Mutations in a minibinder against a Caldilineaceae AAA family ATPase

The target is an AAA family ATPase from unclassified Caldilineaceae.

Target sequence: MQHPLIKVVGVSAAGKSTLVATLEQLGMRARCTGQEHSYVKDMWRRLHPPDILIYLHADLGTQLSRRPWGRYTEAGHREELARLAHALAHADLVIETSPMTKQEVVQTVRRFLDDRHTSNIRCASQG

Starting binder: SLGNLSPSDRAKVLDLLRDMAHQIKYYYERAKRASGEKRREIIDDFIEVMKIYLEIIEEIIRRGQ

This is the structural model for those sequences.
Amino acid sequence: MQHPLIKVVGVSAAGKSTLVATLEQLGMRARCTGQEHSYVKDMWRRLHPPDILIYLHADLGTQLSRRPWGRYTEAGHREELARLAHALAHADLVIETSPMTKQEVVQTVRRFLDDRHTSNIRCASQG
Amino acid sequence: SLGNLSPSDRAKVLDLLRDMAHQIKYYYERAKRASGEKRREIIDDFIEVMKIYLEIIEEIIRRGQ
Repeated sequence: MQHPLIKVVGVSAAGKSTLVATLEQLGMRARCTGQEHSYVKDMWRRLHPPDILIYLHADLGTQLSRRPWGRYTEAGHREELARLAHALAHADLVIETSPMTKQEVVQTVRRFLDDRHTSNIRCASQG
Repeated sequence: SLGNLSPSDRAKVLDLLRDMAHQIKYYYERAKRASGEKRREIIDDFIEVMKIYLEIIEEIIRRGQ
């Protein structure tokens, strides 16, 4: 039996690693991908194509606040967004994390996954 | 060989090589901070990412022949 694969994409410092670690602790299959570092627009699905794609966004101010040593710039932020455009267009869930706590992000994802799981079980039971 | 590629295809190959350099740094930093099975997973992913880039580059070169 195979759990659905969840991938998390998003700009640097959006909380991808934290979310993946939390989902793994809950027994789910989750991975980060380095889509923000790749001009291969669909790299996110070329390696380990996911069943569920979650996109985490953070504005530049939040990137700098969360990782001051990252020295993020407006130009760098725009480059990350360009690299992520294809993933954003295909995301199953998009979360603006800038005004949110880590707990709020996790709860939003859990609610989304619970709703999706219930729908999938209902469809499989009818088929 | 690169010398046989159009200027446009040469630029694409150079961009892909630049991407690979960024990915090497990204995966190296992640692997450094990880250990055990997680580190192995990161290294395996890195290898597959590099193979994807090389496949794309090889296709560009093949088409230009």

Every structure and binding outcome described here comes from computational prediction, not measurement.

The first mutant, D19N with V49M, is predicted to improve binding greatly and becomes the reference. On binder helix 1, Asp19 hydrogen bonds to the backbone of target Tyr39; Asn19, whose amide can donate as well as accept, also bonds to that of target His37. On helix 2, Met49 rests against target Met43, which the shorter valine only grazes. Either mutation could account for the gain.

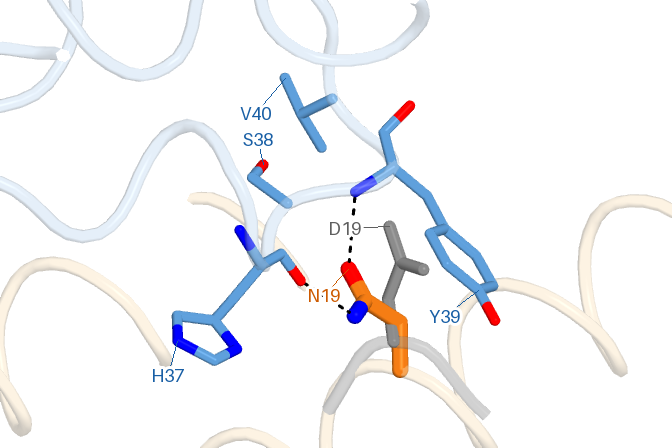
D19N beside target His37 to Val40, with the old side chain gray, the new one orange and target residues blue. These views use one predicted model apiece and draw its polar contacts as dashes; some don't hold up in repeat predictions, and the text doesn't count them.

Y26L with Y53I gives a much poorer predicted binder. In the reference, binder Tyr26 lies against target His37, and Tyr53 against target Val40 and Met43. The mutant cannot be placed reliably, so it is only an inference that smaller aliphatic side chains fail to replace these rings.

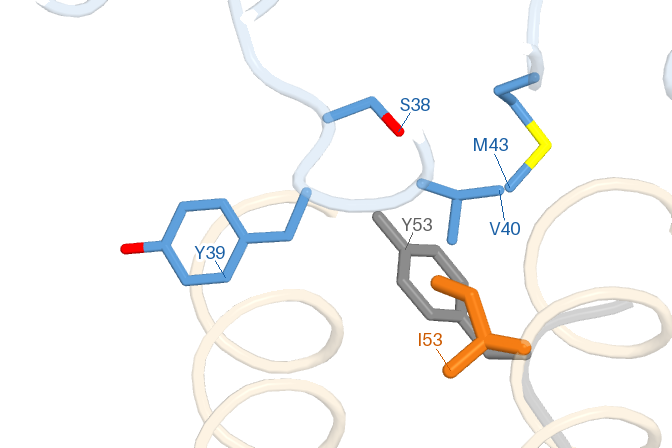
Y53I, overlaid on the reference pose, near target Ser38, Val40 and Met43.

Together, N19D, Q23D and Y26E are predicted to impair binding severely. Asp19 gives up the backbone bond to target His37, while Asp23 and Glu26, whose predecessors both touch that histidine, find no stable partner. This target loop seems poorly suited to a cluster of carboxylates, which are costly to remove from water.

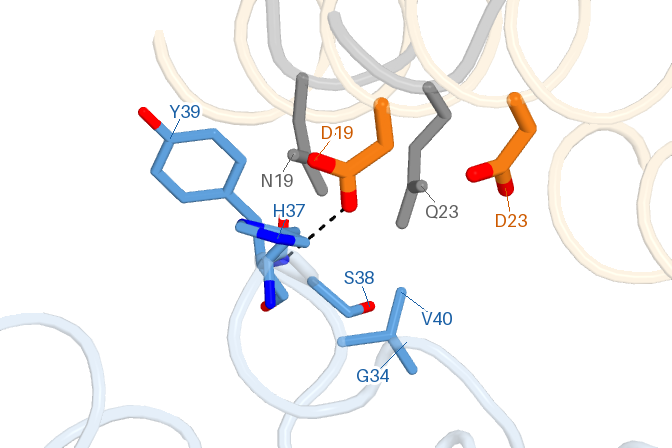
N19D and Q23D with target Gly34 and His37 to Val40.

Predicted binding falls sharply with R30L, E41D and I52M. In the reference, Arg30 has no lasting contact, Glu41 leans on target Arg31, and Ile52 sits among target Met43, Arg46 and Leu47. No dependable pose emerges to show which replacement is responsible.

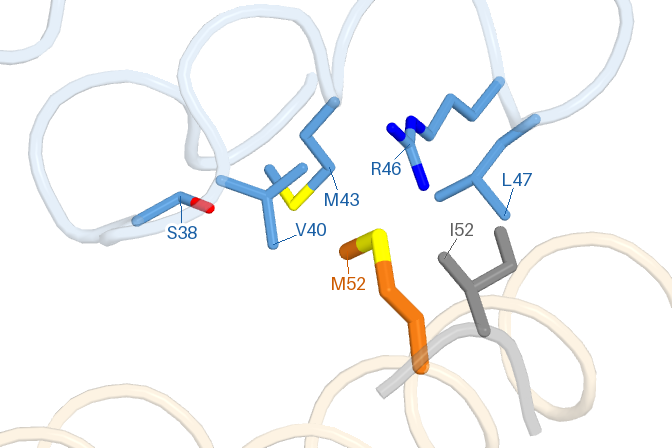
I52M near target Met43, Arg46 and Leu47.

The mutant carrying L16F, N19V and H22L is a far poorer predicted binder, and its placement is uncertain. Leu16 only brushes target Val40, but Asn19 and His22 both hydrogen bond to target His37. Valine and leucine side chains cannot make such bonds, a plausible reason for the decline.

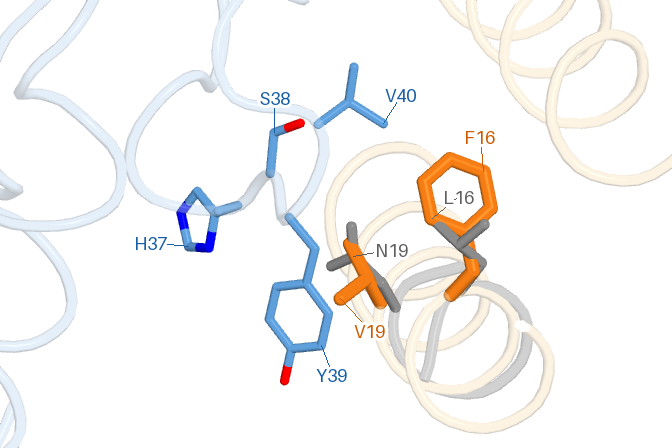
N19V and L16F, overlaid on the reference pose, beside target His37 to Val40.

Q23T and Y26L are predicted to impair binding substantially. Leu26 still touches target His37, but Thr23, shorter than glutamine, loses both the packing and the backbone bond there. Binder Asn19 and His22 each lose a hydrogen bond too, suggesting that the contacts along this loop support one another.

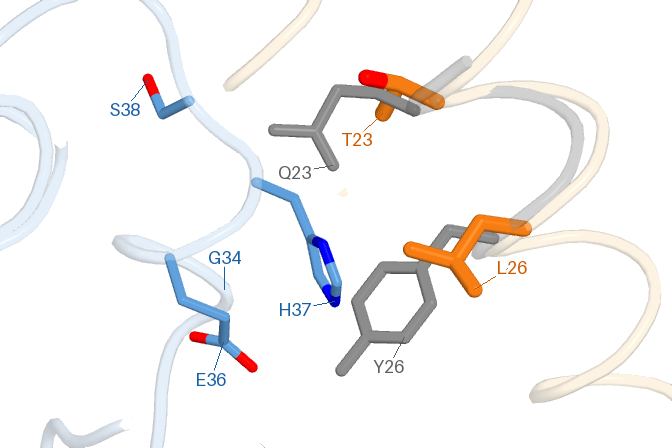
Q23T and Y26L with target Gly34, Glu36, His37 and Ser38.

Combining D15S, N19D and Y26E makes a much poorer predicted binder. Ser15 loses a marginal contact with target Tyr39. Probably more important, the hold on target His37 loosens: Asp19 no longer bonds to its backbone, Glu26 hardly reaches it, and binder Gln23 switches to the backbone of target Gly34.

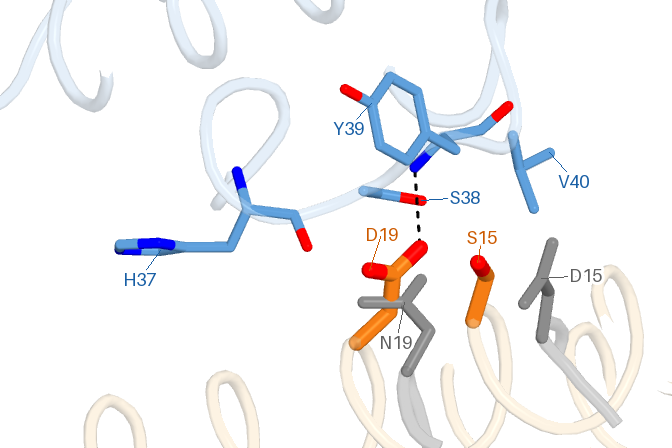
N19D and D15S beside target His37 to Val40.

With L16I, N19D and I56E, predicted binding is heavily impaired. Position 16 stays peripheral, Asp19 again lacks the backbone bond to target His37, and Glu56 puts a charge against target Val40 where isoleucine offers a nonpolar surface. The binder shifts, and its Gln23 and Tyr26 come off target His37.

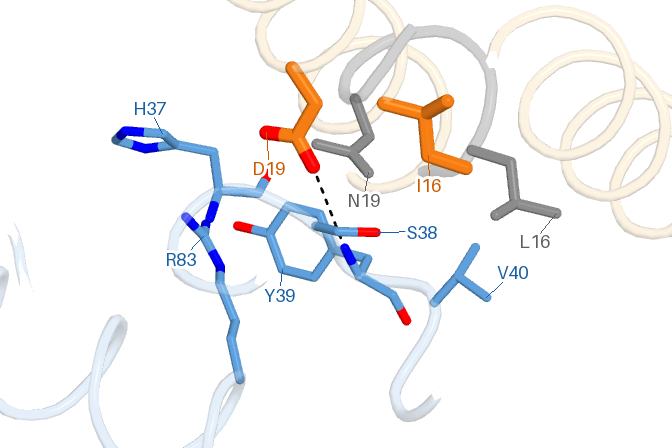
N19D and L16I with target His37 to Val40 and Arg83.

N19Q, D45G and I52H yield a far poorer predicted binder, with no trustworthy pose. Glutamine lengthens the amide that meets the target backbone, glycine removes Asp45's salt bridge to target Arg31 and hydrogen bond to target His48, and histidine brings polarity to Ile52's largely nonpolar site. Any of these could contribute.

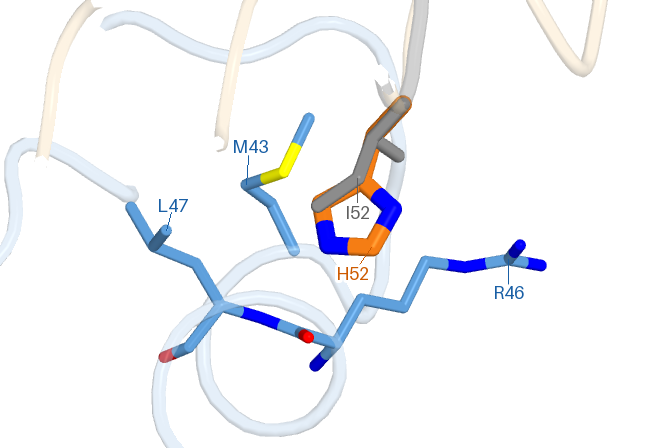
I52H, overlaid on the reference pose, near target Met43, Arg46 and Leu47.

Q23M, I24T and D44N yield a better predicted binder, which becomes the reference. Met23 keeps the packing on target His37 while giving up glutamine's backbone bond, so that bond appears dispensable. Binder Tyr27 and Arg30 gain bonds to the backbone of target Thr33 and Cys32, respectively, and Tyr26 adds contact with target Gly34. Positions 24 and 44 have no stable target contact before or after, which points toward Met23 without isolating it.

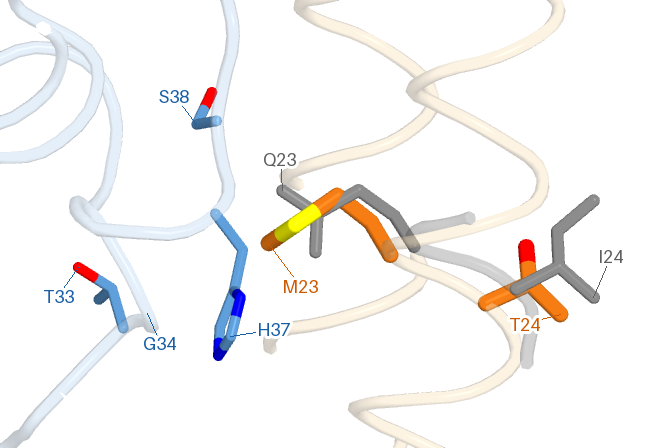
Q23M and I24T with target Thr33, Gly34, His37 and Ser38.

R30K, E41Y and Y53S are predicted to impair binding greatly. They replace Arg30, bonded to target Cys32; Glu41, salt bridged to target Arg31 in this reference; and Tyr53, which bonds to target Ser38 and covers target Val40 and Met43. Serine is probably too small for that last role, though the mutant's pose is too uncertain to tell.

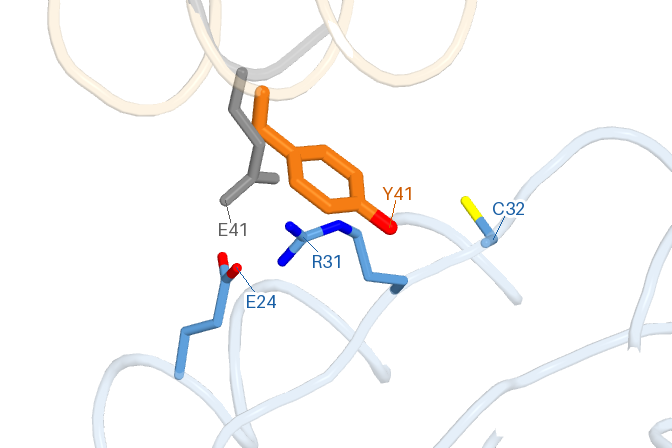
E41Y, overlaid on the reference pose, near target Glu24, Arg31 and Cys32.

Adding L16I to the reversions N19D and M49V produces a much poorer predicted binder. Ile16 loses a faint contact, and Asp19 trades the backbone bond to target His37 for a bond to target Ser38. Val49 reaches only target Met43, whereas methionine also spans target Thr33 and Leu47. This supports the value of Asn19 and Met49 without separating them.

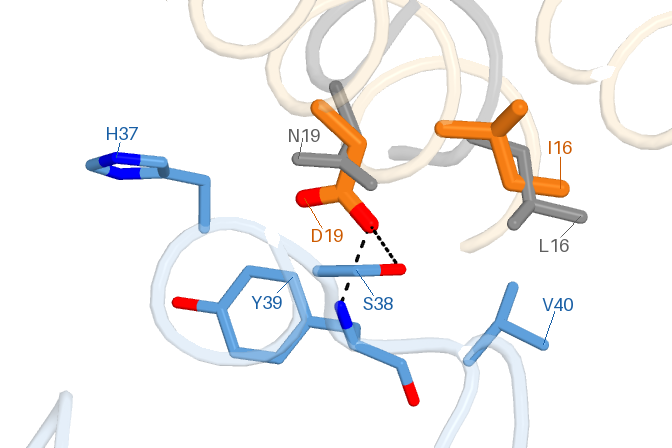
N19D and L16I beside target His37 to Val40.

E48D, I52V and Y53F impair predicted binding severely. Asp48 settles against target Leu47, but Val52 loses target Met43 and Arg46, while Phe53 lacks the hydroxyl that bonds to target Ser38 and leaves target Val40. The binder moves and Asn19 loses both backbone bonds, so even conservative mutations on helix 2 appear to unsettle helix 1.

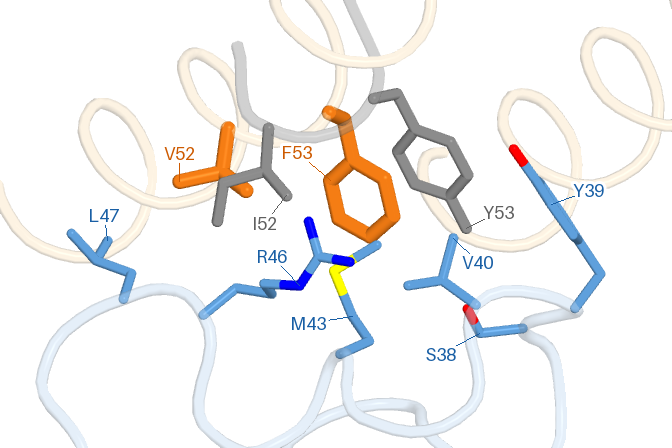
I52V and Y53F among target Ser38, Val40, Met43, Arg46 and Leu47.

The Y26W and E41G mutant is a far poorer predicted binder. In a shifted pose, Trp26 meets target Lys16 and Cys32 instead of Gly34 and His37, and Gly41 has no side chain to pair with target Arg31. Glycine may also destabilize the helix.

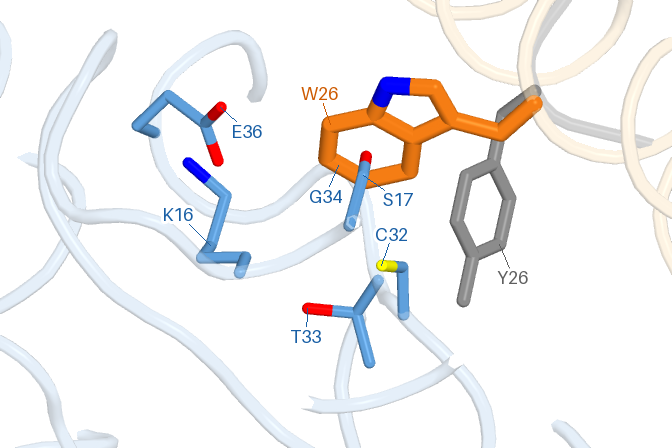
Y26W, with the reference binder overlaid on the new pose, near target Lys16, Cys32 and Gly34.

A large loss in predicted binding follows from D45S and E48I. Neither new residue holds on to the target. Since Glu48 only skims target Leu47, the likelier cause is the removal of Asp45's polar links to target Arg31 and His48.

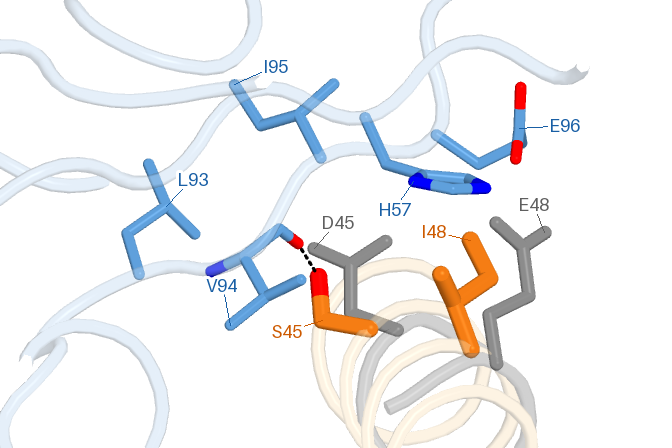
D45S and E48I, with the reference binder overlaid on the new pose and target His57 and Leu93 to Glu96 drawn.

R18S, E48K and I52Y are predicted to impair binding strongly. Ser18 drops arginine's hydrogen bond to target Tyr39, and position 48 remains marginal. Tyr52 gains a bond to target Arg46 but loses target Leu47. The binder is displaced, perhaps by the larger ring, and Asn19 loses both backbone bonds.

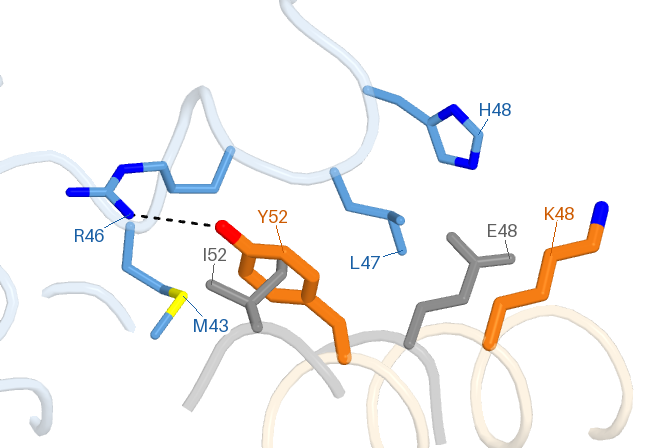
I52Y and E48K near target Met43, Arg46, Leu47 and His48.

Pairing R18Q with D45L gives a much poorer predicted binder. Gln18 loses the bond to target Tyr39, and Leu45 rests on target Leu47 in place of the polar links to target Arg31 and His48. Nonpolar packing apparently does not make up for these losses.

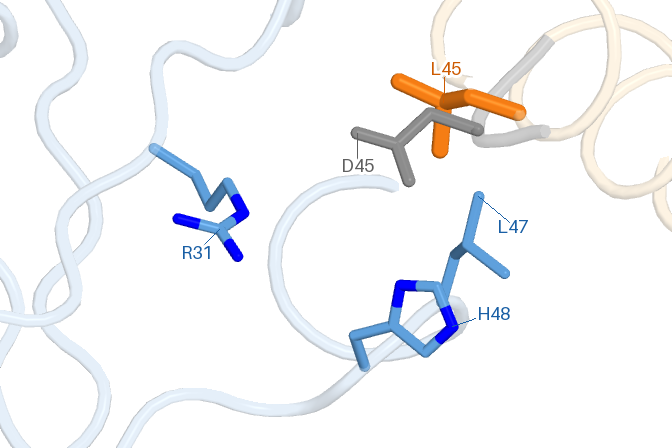
D45L with target Arg31, Leu47 and His48.

Predicted binding drops steeply with H22Y, Y27T and D45Y. Tyr22 touches target Gly34 and His37 without histidine's hydrogen bond, and Thr27 no longer reaches the backbone of target Thr33. Tyr45 finds target Lys7, Arg31 and Leu47 in an altered pose, but cannot form aspartate's salt bridge.

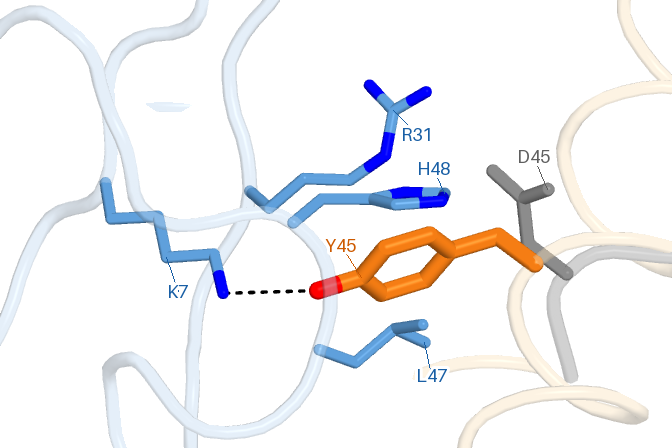
D45Y, with the reference binder overlaid on the new pose, near target Lys7, Arg31, Leu47 and His48.

Y26W, E41D and I56T make a far poorer predicted binder. Trp26 lies along target Cys32 to Gly34 but leaves His37, the shorter Asp41 loses target Arg31, and Thr56 only grazes target Val40, which isoleucine covers. The hydrogen bonds from binder His22, Tyr27 and Arg30 also disappear, possibly because the bulkier ring disturbs its neighbors.

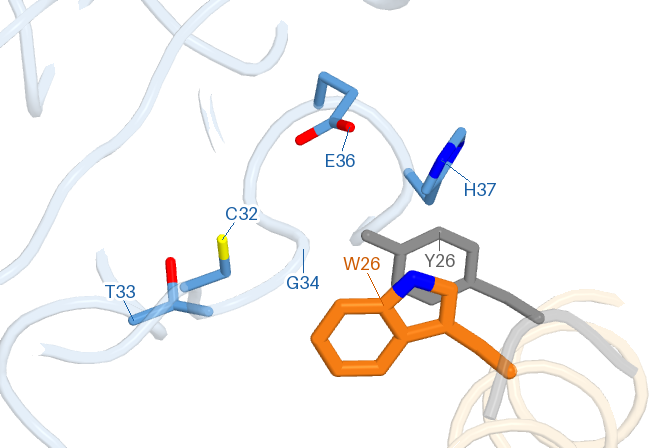
Y26W with target Cys32, Thr33, Gly34, Glu36 and His37.

The best design overall carries D19N, Q23M, I24T, D44N and V49M. It is a far better predicted binder than the start, and its interface is modelled with confidence.

Final binder: SLGNLSPSDRAKVLDLLRNMAHMTKYYYERAKRASGEKRREIINDFIEMMKIYLEIIEEIIRRGQ

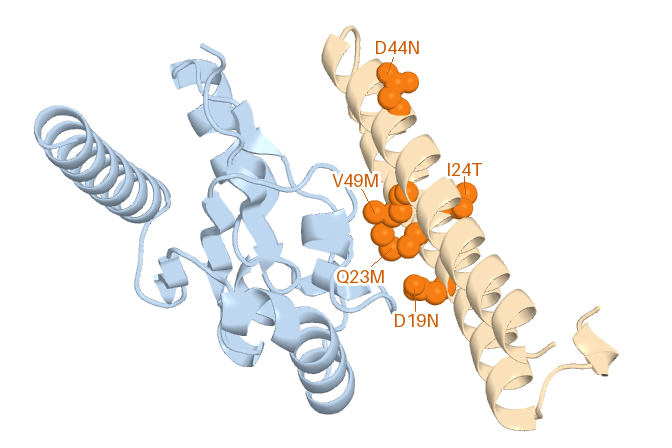
The final complex, with the target pale blue, the binder pale orange and side chains that differ from the start as orange spheres.

The predictions favor a binder whose first helix follows the target from Cys32 to Tyr39, often bonding to its backbone. That means a short neutral amide at binder position 19, a hydrogen-bonding histidine at 22, and methionine at 23 and tyrosine at 26 against target His37. Binder Tyr27 and Arg30 supply long polar side chains that reach the backbone at one end, while Asp15 and Arg18 meet target Tyr39 at the other.

On the second helix, they favor the acidic Glu41 and Asp45 facing target Arg31, with binder Lys38, never varied, opposite target Glu24. The nonpolar patch of target Val40, Met43 and Leu47 suits a long methionine at binder position 49, isoleucines at 52 and 56, and a tyrosine at 53 whose hydroxyl reaches target Ser38.

The predictions disfavor carboxylates at binder positions 19, 23 and 26, tryptophan at 26, shortening or removing the acid at 41, losing the one at 45, and making the side chains over the nonpolar patch smaller or more polar. Because every mutant combines mutations, each of these preferences is inferred rather than tested alone.